User: What surface does this nanobody cover on its target, the MmyB-like transcription regulator ligand binding domain-containing protein from a Nocardia species?

Target: MMTEESLGDAMLLRPCFGMLLRRHLIELSGTVDREPPTVAELQAEITTDMRNGLELYRPKPTAYLDTRLNVLACNENFAQAFPGLTDGGNLLCWLLNDERSRQTMVEWEDGVRFAVQWWRGLLGQVGEWAWSAELVASYGEHSIFRESWNSGHVTFHRVQPALRLRDLGTGEERVIVPQVFRALRTPNSNNMLIFLGLPI

Starting nanobody: EVQLVESGGGLVQPGGSLRLSCAASGYTFSRFVMGWYRQAPGKGREFVAAINRFDFEVYADSVKGRFTISRDNSKNTVYLQMNSLRAEDTAVYYCAAFDTSRQGTSYWGQGTQVTVSS

Predicted structure:
């Protein structure tokens, strides 16, 4: 029988794929709900041409994300830069739960705090707050998340601070400046972002 | 199986207060994310507030400063204190419980009506 502790251990041994399960549709009397697109639905909108487009950015780490920061598709450089984070995974979950994030990010705490504050600002801009609220409360299991969320700092700028990343195989450090843009190609809404890591 | 029963709804004047309660059955209540949602006639369901086991509270912008969510794990109960009520707060209020460690399973109550009118 799996206990709550055993289930938690299973999550540590797997990518952060299942922790961001889409809320099941709830049929309450007369409630036809505004469901956000699922990861699978958004991934289905990514054409072969869009996937080939990711290769045009080589050797820059590049990915399509949704507004919850799920990785919808990524190039090989992204997967190498963020070990354990590939399509189907989630950036915040990777930062908070995957031990490789601490090994990879030289300034892990600063990176987490910035990502949380930036994400809070994004949610306010795109209006998907209602469907993300349970995820926010779940991430509140982590003290660094609670502190960052409650700090009162909301990042409004698109320019991200530089990230110092360690290659887990060689120990070599490199610096990238992430650029995150809205993708305007989705037919359902502006639910997709482009992550582009610029080397410096 | 988790069951949720809301109470405390009713008719109240603008500017008034109500306190909603949601009693949960189930031995894992303390680990759930508990939340309140509402649905006005002709509108979609709207998030109101949520609280986790560390009392980390999340509020919709429309209710911040007026509503307070809390929980009492010894009574398996979550509360929504609603102050400074406005006509636009009129809705059916639903209690919800989310167990993200078990395939994202969610549980919902039947709802309680809150009507704010003079």
């Amino acid at each position: 029988m799996m206990t709550e502790e055993s289930l938690g251990d299973a999550m540590l041994l797997r990518p952060c794929f299942g922790m961001l399960l889409r809320r099941h549709l709830i049929e309450l009397s007369g409630t036809v709900d505004r469901e956000p697109p699922t990861v699978a639905e958004l991934q289905a909108e990514i054409t072969t041409d869009m996937r080939n487009g990711l290769e045009l950015y080589r050797p820059k780490p590049t990915a399509y994300l949704d507004t919850r920061l799920n990785v919808l598709a990524c190039n090989e450089n992204f997967a190498q830069a963020f070990p354990g984070l590939t399509d189907g995974g989630n950036l915040l979950c990777w930062l908070l739960n995957d031990e490789r994030s601490r090994q990879t990010m030289v300034e892990w705490e600063d990176g987490v705090r910035f990502a949380v504050q930036w994400w809070r600002g994004l949610l306010g801009q795109v209006g998907e707050w209602a469907w993300s609220a349970e995820l926010v409360a779940s991430y509140g299991e982590h003290s660094i998340f609670r502190e960052s969320w409650n700090s009162g700092h909301v990042t409004f700028h698109r320019v991200q601070p530089a990230l110092r990343l360690r290659d887990l195989g060689t120990g070599e450090e490199r610096v990238i400046v992430p650029q995150v843009f809205r993708a305007l190609r989705t037919p359902n809404s502006n639910n997709m972002l482009i992550f582009l890591g610029l080397p410096i | 199986e988790v069951q949720l029963v809301e109470s405390g709804g009713g008719l109240v004047q603008p500017g008034g207060s109500l306190r909603l309660s949601c009693a949960a059955s189930g031995y894992t209540f303390s680990r759930f994310v508990m939340g309140w949602y509402r649905q006005a006639p002709g509108k979609g369901r709207e998030f109101v507030a949520a609280i986790n086991r560390f009392d980390f509270e999340v509020y919709a912008d429309s209710v911040k400063g007026r509503f307070t969510i809390s929980r009492d794990n010894s009574k398996n109960t979550v509360y929504l204190q609603m102050n400074s009520l406005r006509a636009e707060d009129t809705a059916v209020y639903y209690c919800a419980a989310f167990d993200t460690s078990r395939q994202g399973t969610s549980y919902w109550g039947q709802g309680t009506q809150v009507t704010v009118s003079s």

Expert: It mainly covers a helical patch from target W129 to W149, using CDR2 with help from CDR1, CDR3 and the framework. All structures and outcomes here are computed, with no experiment behind them. Numbering is sequential along each chain, and the parent is the best design so far.

User: Would the binder bind better or worse after F54K/F98V/S101W?

Expert: Far worse, by prediction. In the parent, F54 rests against target E141 and R146, F98 meets target E134, and S101 has no consistent partner. The variant cannot be placed reliably. Losing aromatic surface may hurt, but this step does not separate the mutations.

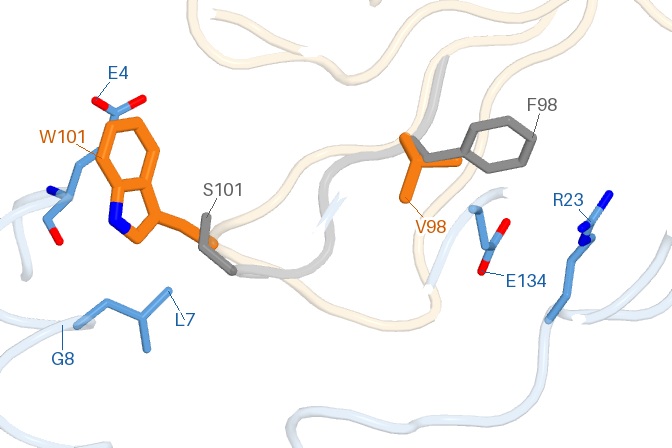
F98V/S101W overlaid on the parent's pose near target L7, R23 and E134, with old side chains gray, new ones orange and target residues blue. The close-ups each come from a single predicted structure, whose polar contacts are dashed; the text counts only contacts that most of the models share.

User: Claim: N52P makes a better binder than the parent. Agree or disagree?

Expert: Disagree; predicted binding is far worse. N52 in CDR2 hydrogen-bonds to the backbone of target A137 and G140. Proline cannot donate a hydrogen bond and restricts the loop, either of which could explain why no convincing complex emerges.

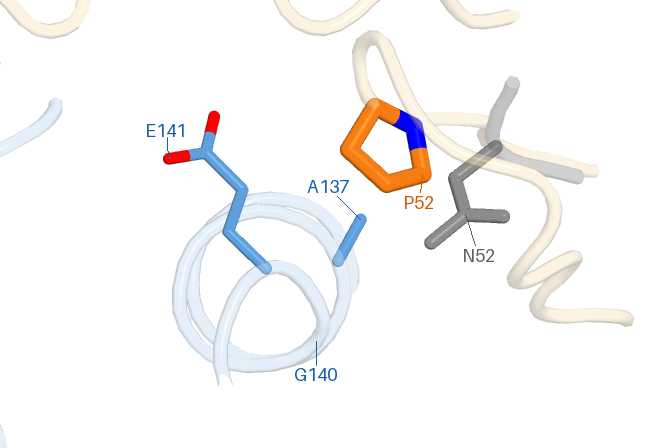
N52P beside target A137, G140 and E141.

User: I need a binder at least as good as the parent. Does N52D/G104K/S106A clear that bar?

Expert: No, it is predicted to fall far short, and its placement is uncertain. Aspartate resembles N52 in shape but cannot donate to the target's backbone carbonyls. That makes it a suspect, although the CDR3 mutations could matter even though G104 and S106 lack stable contacts.

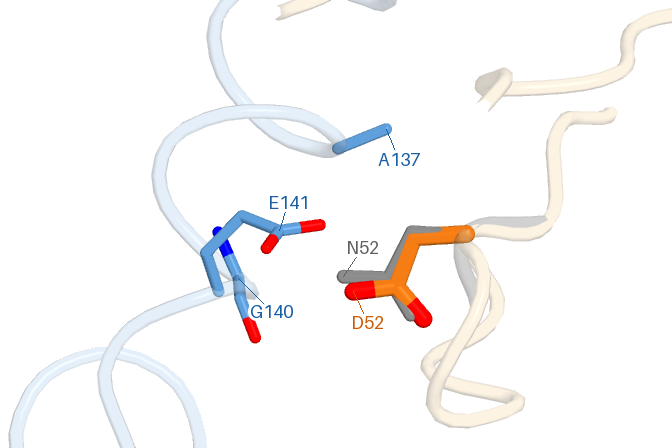
N52D overlaid on the parent's pose, with target A137, G140 and E141.

User: Better or worse after V58S?

Expert: Far worse, the prediction says. V58 in CDR2 sits against target W129 and V136. Small, polar serine probably covers these hydrophobic residues poorly, though there is no dependable pose to inspect.

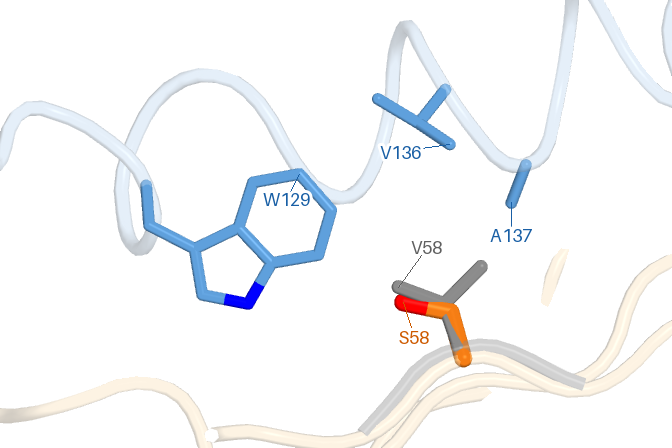
V58S placed on the parent's pose near target W129, V136 and A137.

User: Suppose I claim that N52T beats the parent. Do you agree?

Expert: No, it is expected to bind far worse, with no clear docking position. Threonine is polar, but its shorter, branched side chain probably cannot reproduce the amide's bonds to the backbone of target A137 and G140.

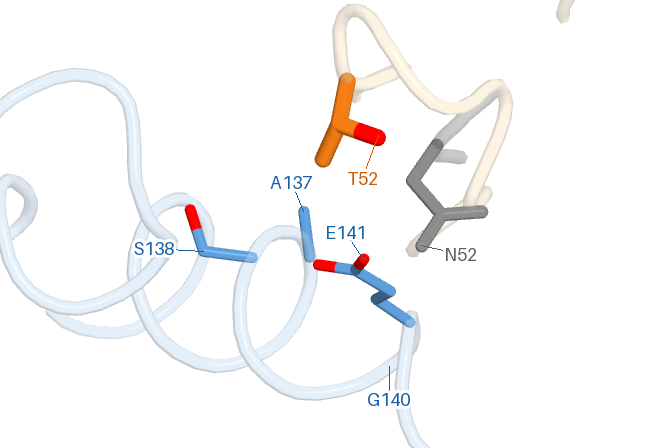
N52T with target A137, S138, G140 and E141.

User: Does F56W/F98T/S101E at least match the parent?

Expert: No, its predicted binding is far weaker. F56 in CDR2 nestles among target V136, A137, G140, F145, R146 and W149. This step enlarges that ring, removes the ring beside target E134 and adds a charge to CDR3. The resulting complex is too uncertain to show which matters.

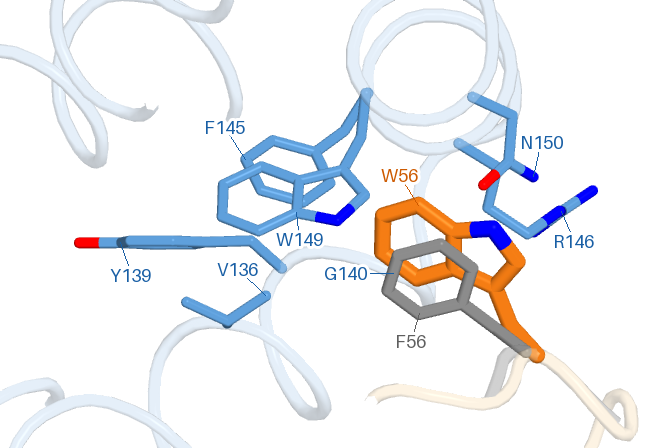
F56W superimposed on the parent's pose among target V136, F145, R146 and W149.

User: Would the nanobody bind better or worse after S101H?

Expert: Neither; it is predicted to be similar. Histidine, like serine, holds no lasting contact from this CDR3 position. The pose shifts and binder R45 reaches target L28, without evident benefit, so the mutation is not kept.

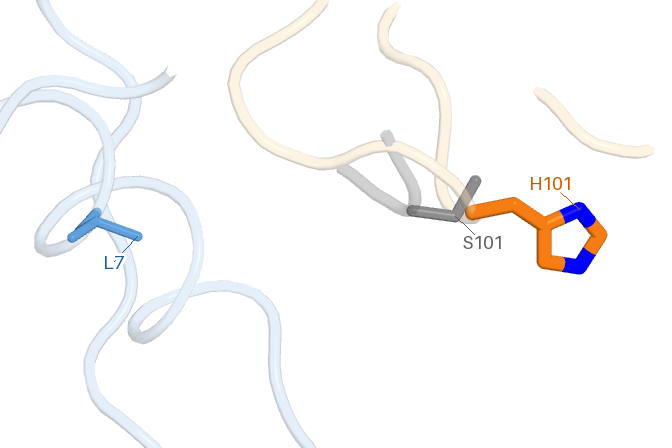
S101H near target L7.

User: Claim: Q103W improves on the parent. Agree or disagree?

Expert: Disagree; modelled binding is worse. Q103 in CDR3 only grazes target L21. A bulky indole may be hard to accommodate there, but the variant's placement is too doubtful to tell.

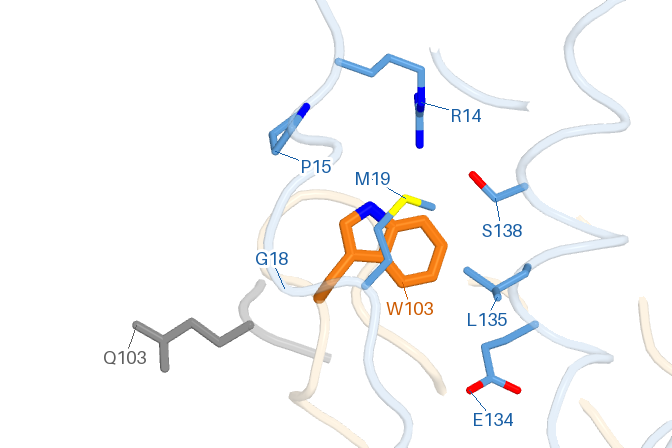
Q103W with target R14, P15, M19 and L135.

User: Is V58E at least as good as the parent?

Expert: No, it falls far short in the prediction and finds no reliable fit. Valine's contacts with target W129 and V136 are nonpolar, and burying a carboxylate there is probably costly. Serine's result also suggests a need for hydrocarbon.

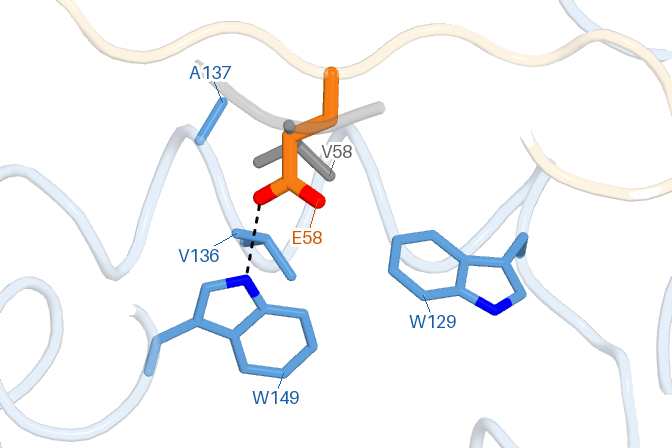
V58E beside target W129, V136, A137 and W149.

User: Does F56N strengthen or weaken binding?

Expert: It is predicted to weaken it greatly, leaving the pose unresolved. A small polar amide presumably cannot fill the space that phenylalanine occupies between target V136, F145 and W149.

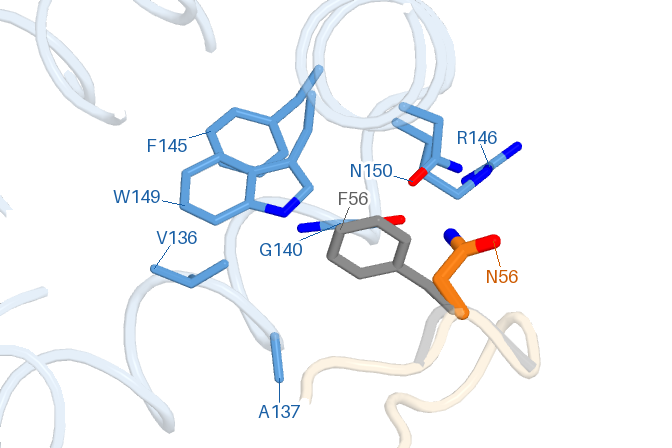
F56N overlaid on the parent's pose among target V136, F145 and W149.

User: Claim: V58L is a better binder than the parent. Do you agree?

Expert: Agreed, it is predicted to bind better. Leucine retains valine's contacts with target W129 and V136 and adds A133, A137 and W149. The pose shifts, and binder R45 meets target L28. Extra nonpolar reach seems to suit the patch where serine and glutamate fare badly. V58L is carried forward.

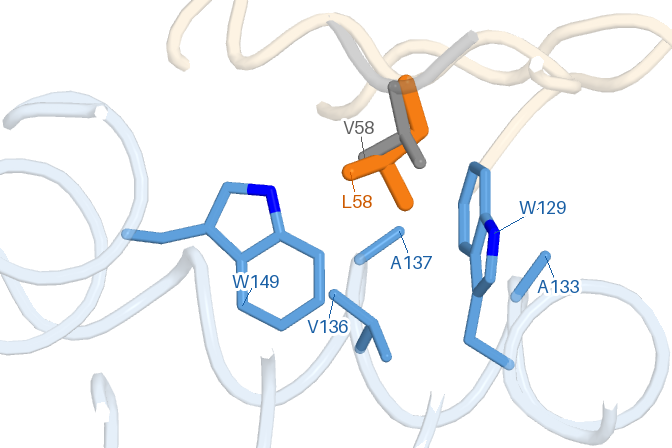
V58L with target W129, A133, V136, A137 and W149.

User: Does adding V33I clear the bar set by this new parent?

Expert: Yes, and it is predicted to surpass it. V33 in CDR1 touches target A137, while isoleucine also reaches S138, so its extra carbon plausibly tightens the fit against the helix. The pose moves, and binder R45 leaves target L28. The parent now carries V33I/V58L.

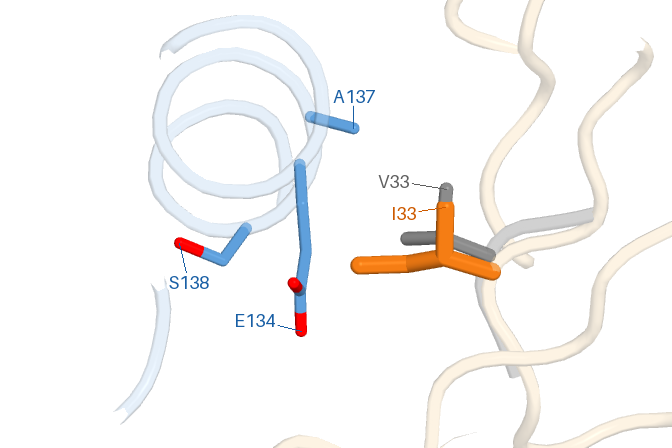
V33I beside target E134, A137 and S138.

User: Better or worse after R53K/F56W/S106T?

Expert: Far worse, as modelled. K53 in CDR2 keeps arginine's salt bridge to target E141, W56 has the same neighbours as F56, and T106 newly brushes target R22. These contacts do not explain the drop.

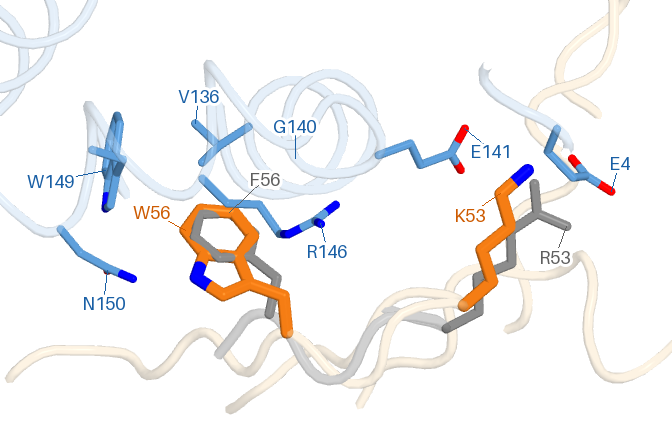
R53K/F56W with target V136, E141, R146 and W149.

User: Claim: R53K/F56W/Q103G outdoes the parent. Agree or disagree?

Expert: Disagree; expected binding is far worse, with no trustworthy arrangement. In the parent, R53 pairs with target E141, F56 fills its pocket, and Q103 skims target L20 and L21. Sharing R53K/F56W with the previous step casts suspicion on that pair without isolating either mutation.

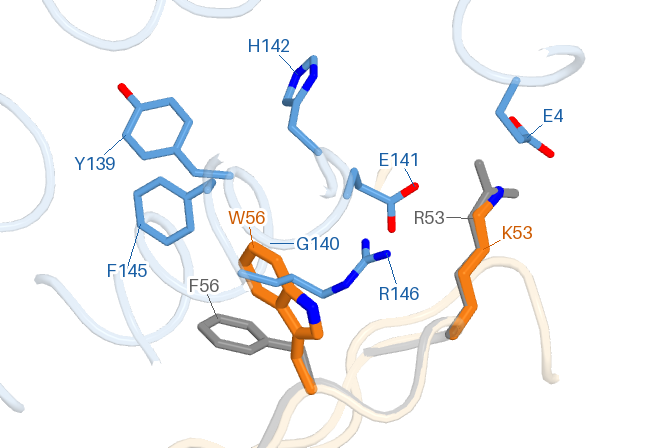
R53K/F56W laid over the parent's pose near target G140, E141, F145 and R146.

User: I need to equal the parent or better. Does F98L manage that?

Expert: No, it is predicted to fall short. Leucine in this CDR3 position still contacts target E134. A flat ring may cover the glutamate's carbon chain better, although the unchanged partner leaves the reason open.

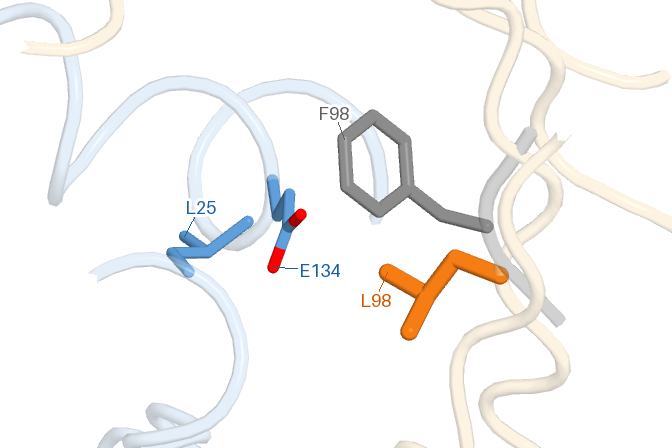
F98L near target L25 and E134.

User: Would the binder do better or worse with F56W alone?

Expert: Worse, according to the prediction. Tryptophan touches the same target residues as phenylalanine, but the pose shifts: binder N52 settles against target A137, and binder F54 loses target R146. The larger ring may fit at its neighbour's expense.

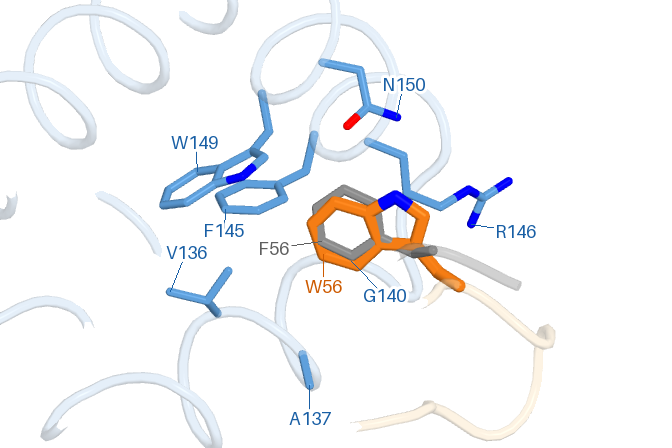
F56W among target V136, A137, F145, R146 and W149.

User: Claim: F54V/F56W/T100K binds better than the parent. Agree or disagree?

Expert: Agree, its predicted binding is better. T100 in CDR3 scarcely reaches target S138, whereas K100 hydrogen-bonds to it and forms a salt bridge with target E141. V54 keeps target E141 but gives up R146, and W56 trades target A137 for N150. As the pose shifts, binder N52 presses against target A137 and E141, binder R53 gains a backbone hydrogen bond to E141, and binder L58 loses target W149.

Since F56W alone is unfavorable, the gain seems to depend on its companions. Lysine complements the acidic side chain, and valine may make room for tryptophan, but neither effect is isolated. All three mutations are kept.

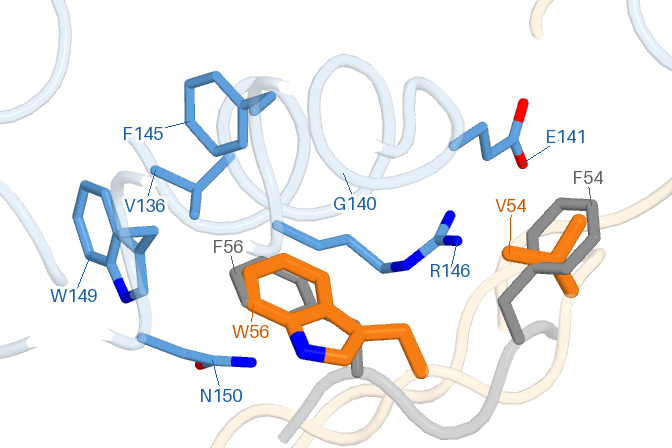
F54V/F56W with target E141, F145, R146, W149 and N150.

User: Which design comes out best overall?

Expert: The one carrying V33I/F54V/F56W/V58L/T100K. It is predicted to bind far better than the starting nanobody, and its interface is modelled with confidence.

Final nanobody: EVQLVESGGGLVQPGGSLRLSCAASGYTFSRFIMGWYRQAPGKGREFVAAINRVDWELYADSVKGRFTISRDNSKNTVYLQMNSLRAEDTAVYYCAAFDKSRQGTSYWGQGTQVTVSS

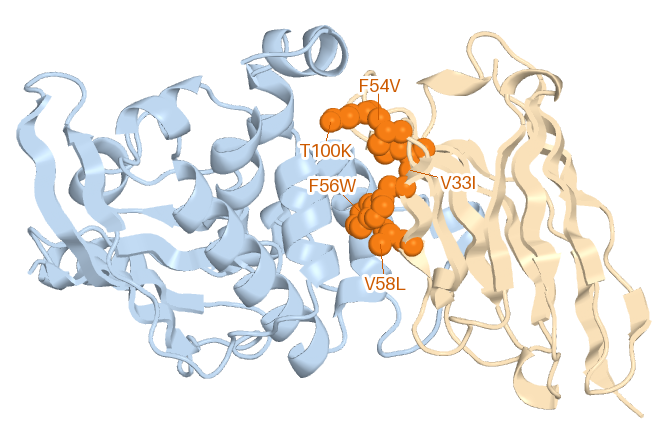
The whole final complex, with the target pale blue, the binder pale orange and side chains that differ from the start as orange spheres.

User: What does this target want from a binder?

Expert: The predictions favor close nonpolar coverage around target V136 and A137. Leucine at binder position 58 and isoleucine at 33 each improve on valine individually. Position 56 favors an aromatic ring against target F145 and W149, with tryptophan coming out ahead only alongside F54V/T100K. At 98, phenylalanine is preferred to leucine beside target E134, which also hydrogen-bonds to binder Y37 in the final model. Framework F47 covers target W129, A130 and A133, though no step tests it.

On the polar side, the predictions favor asparagine at 52 to bond with the target backbone, and the best design sets both R53 and K100 against target E141. They argue against replacing N52, putting serine or glutamate at 58, asparagine at 56 or tryptophan at 103, and against the combinations containing R53K/F56W.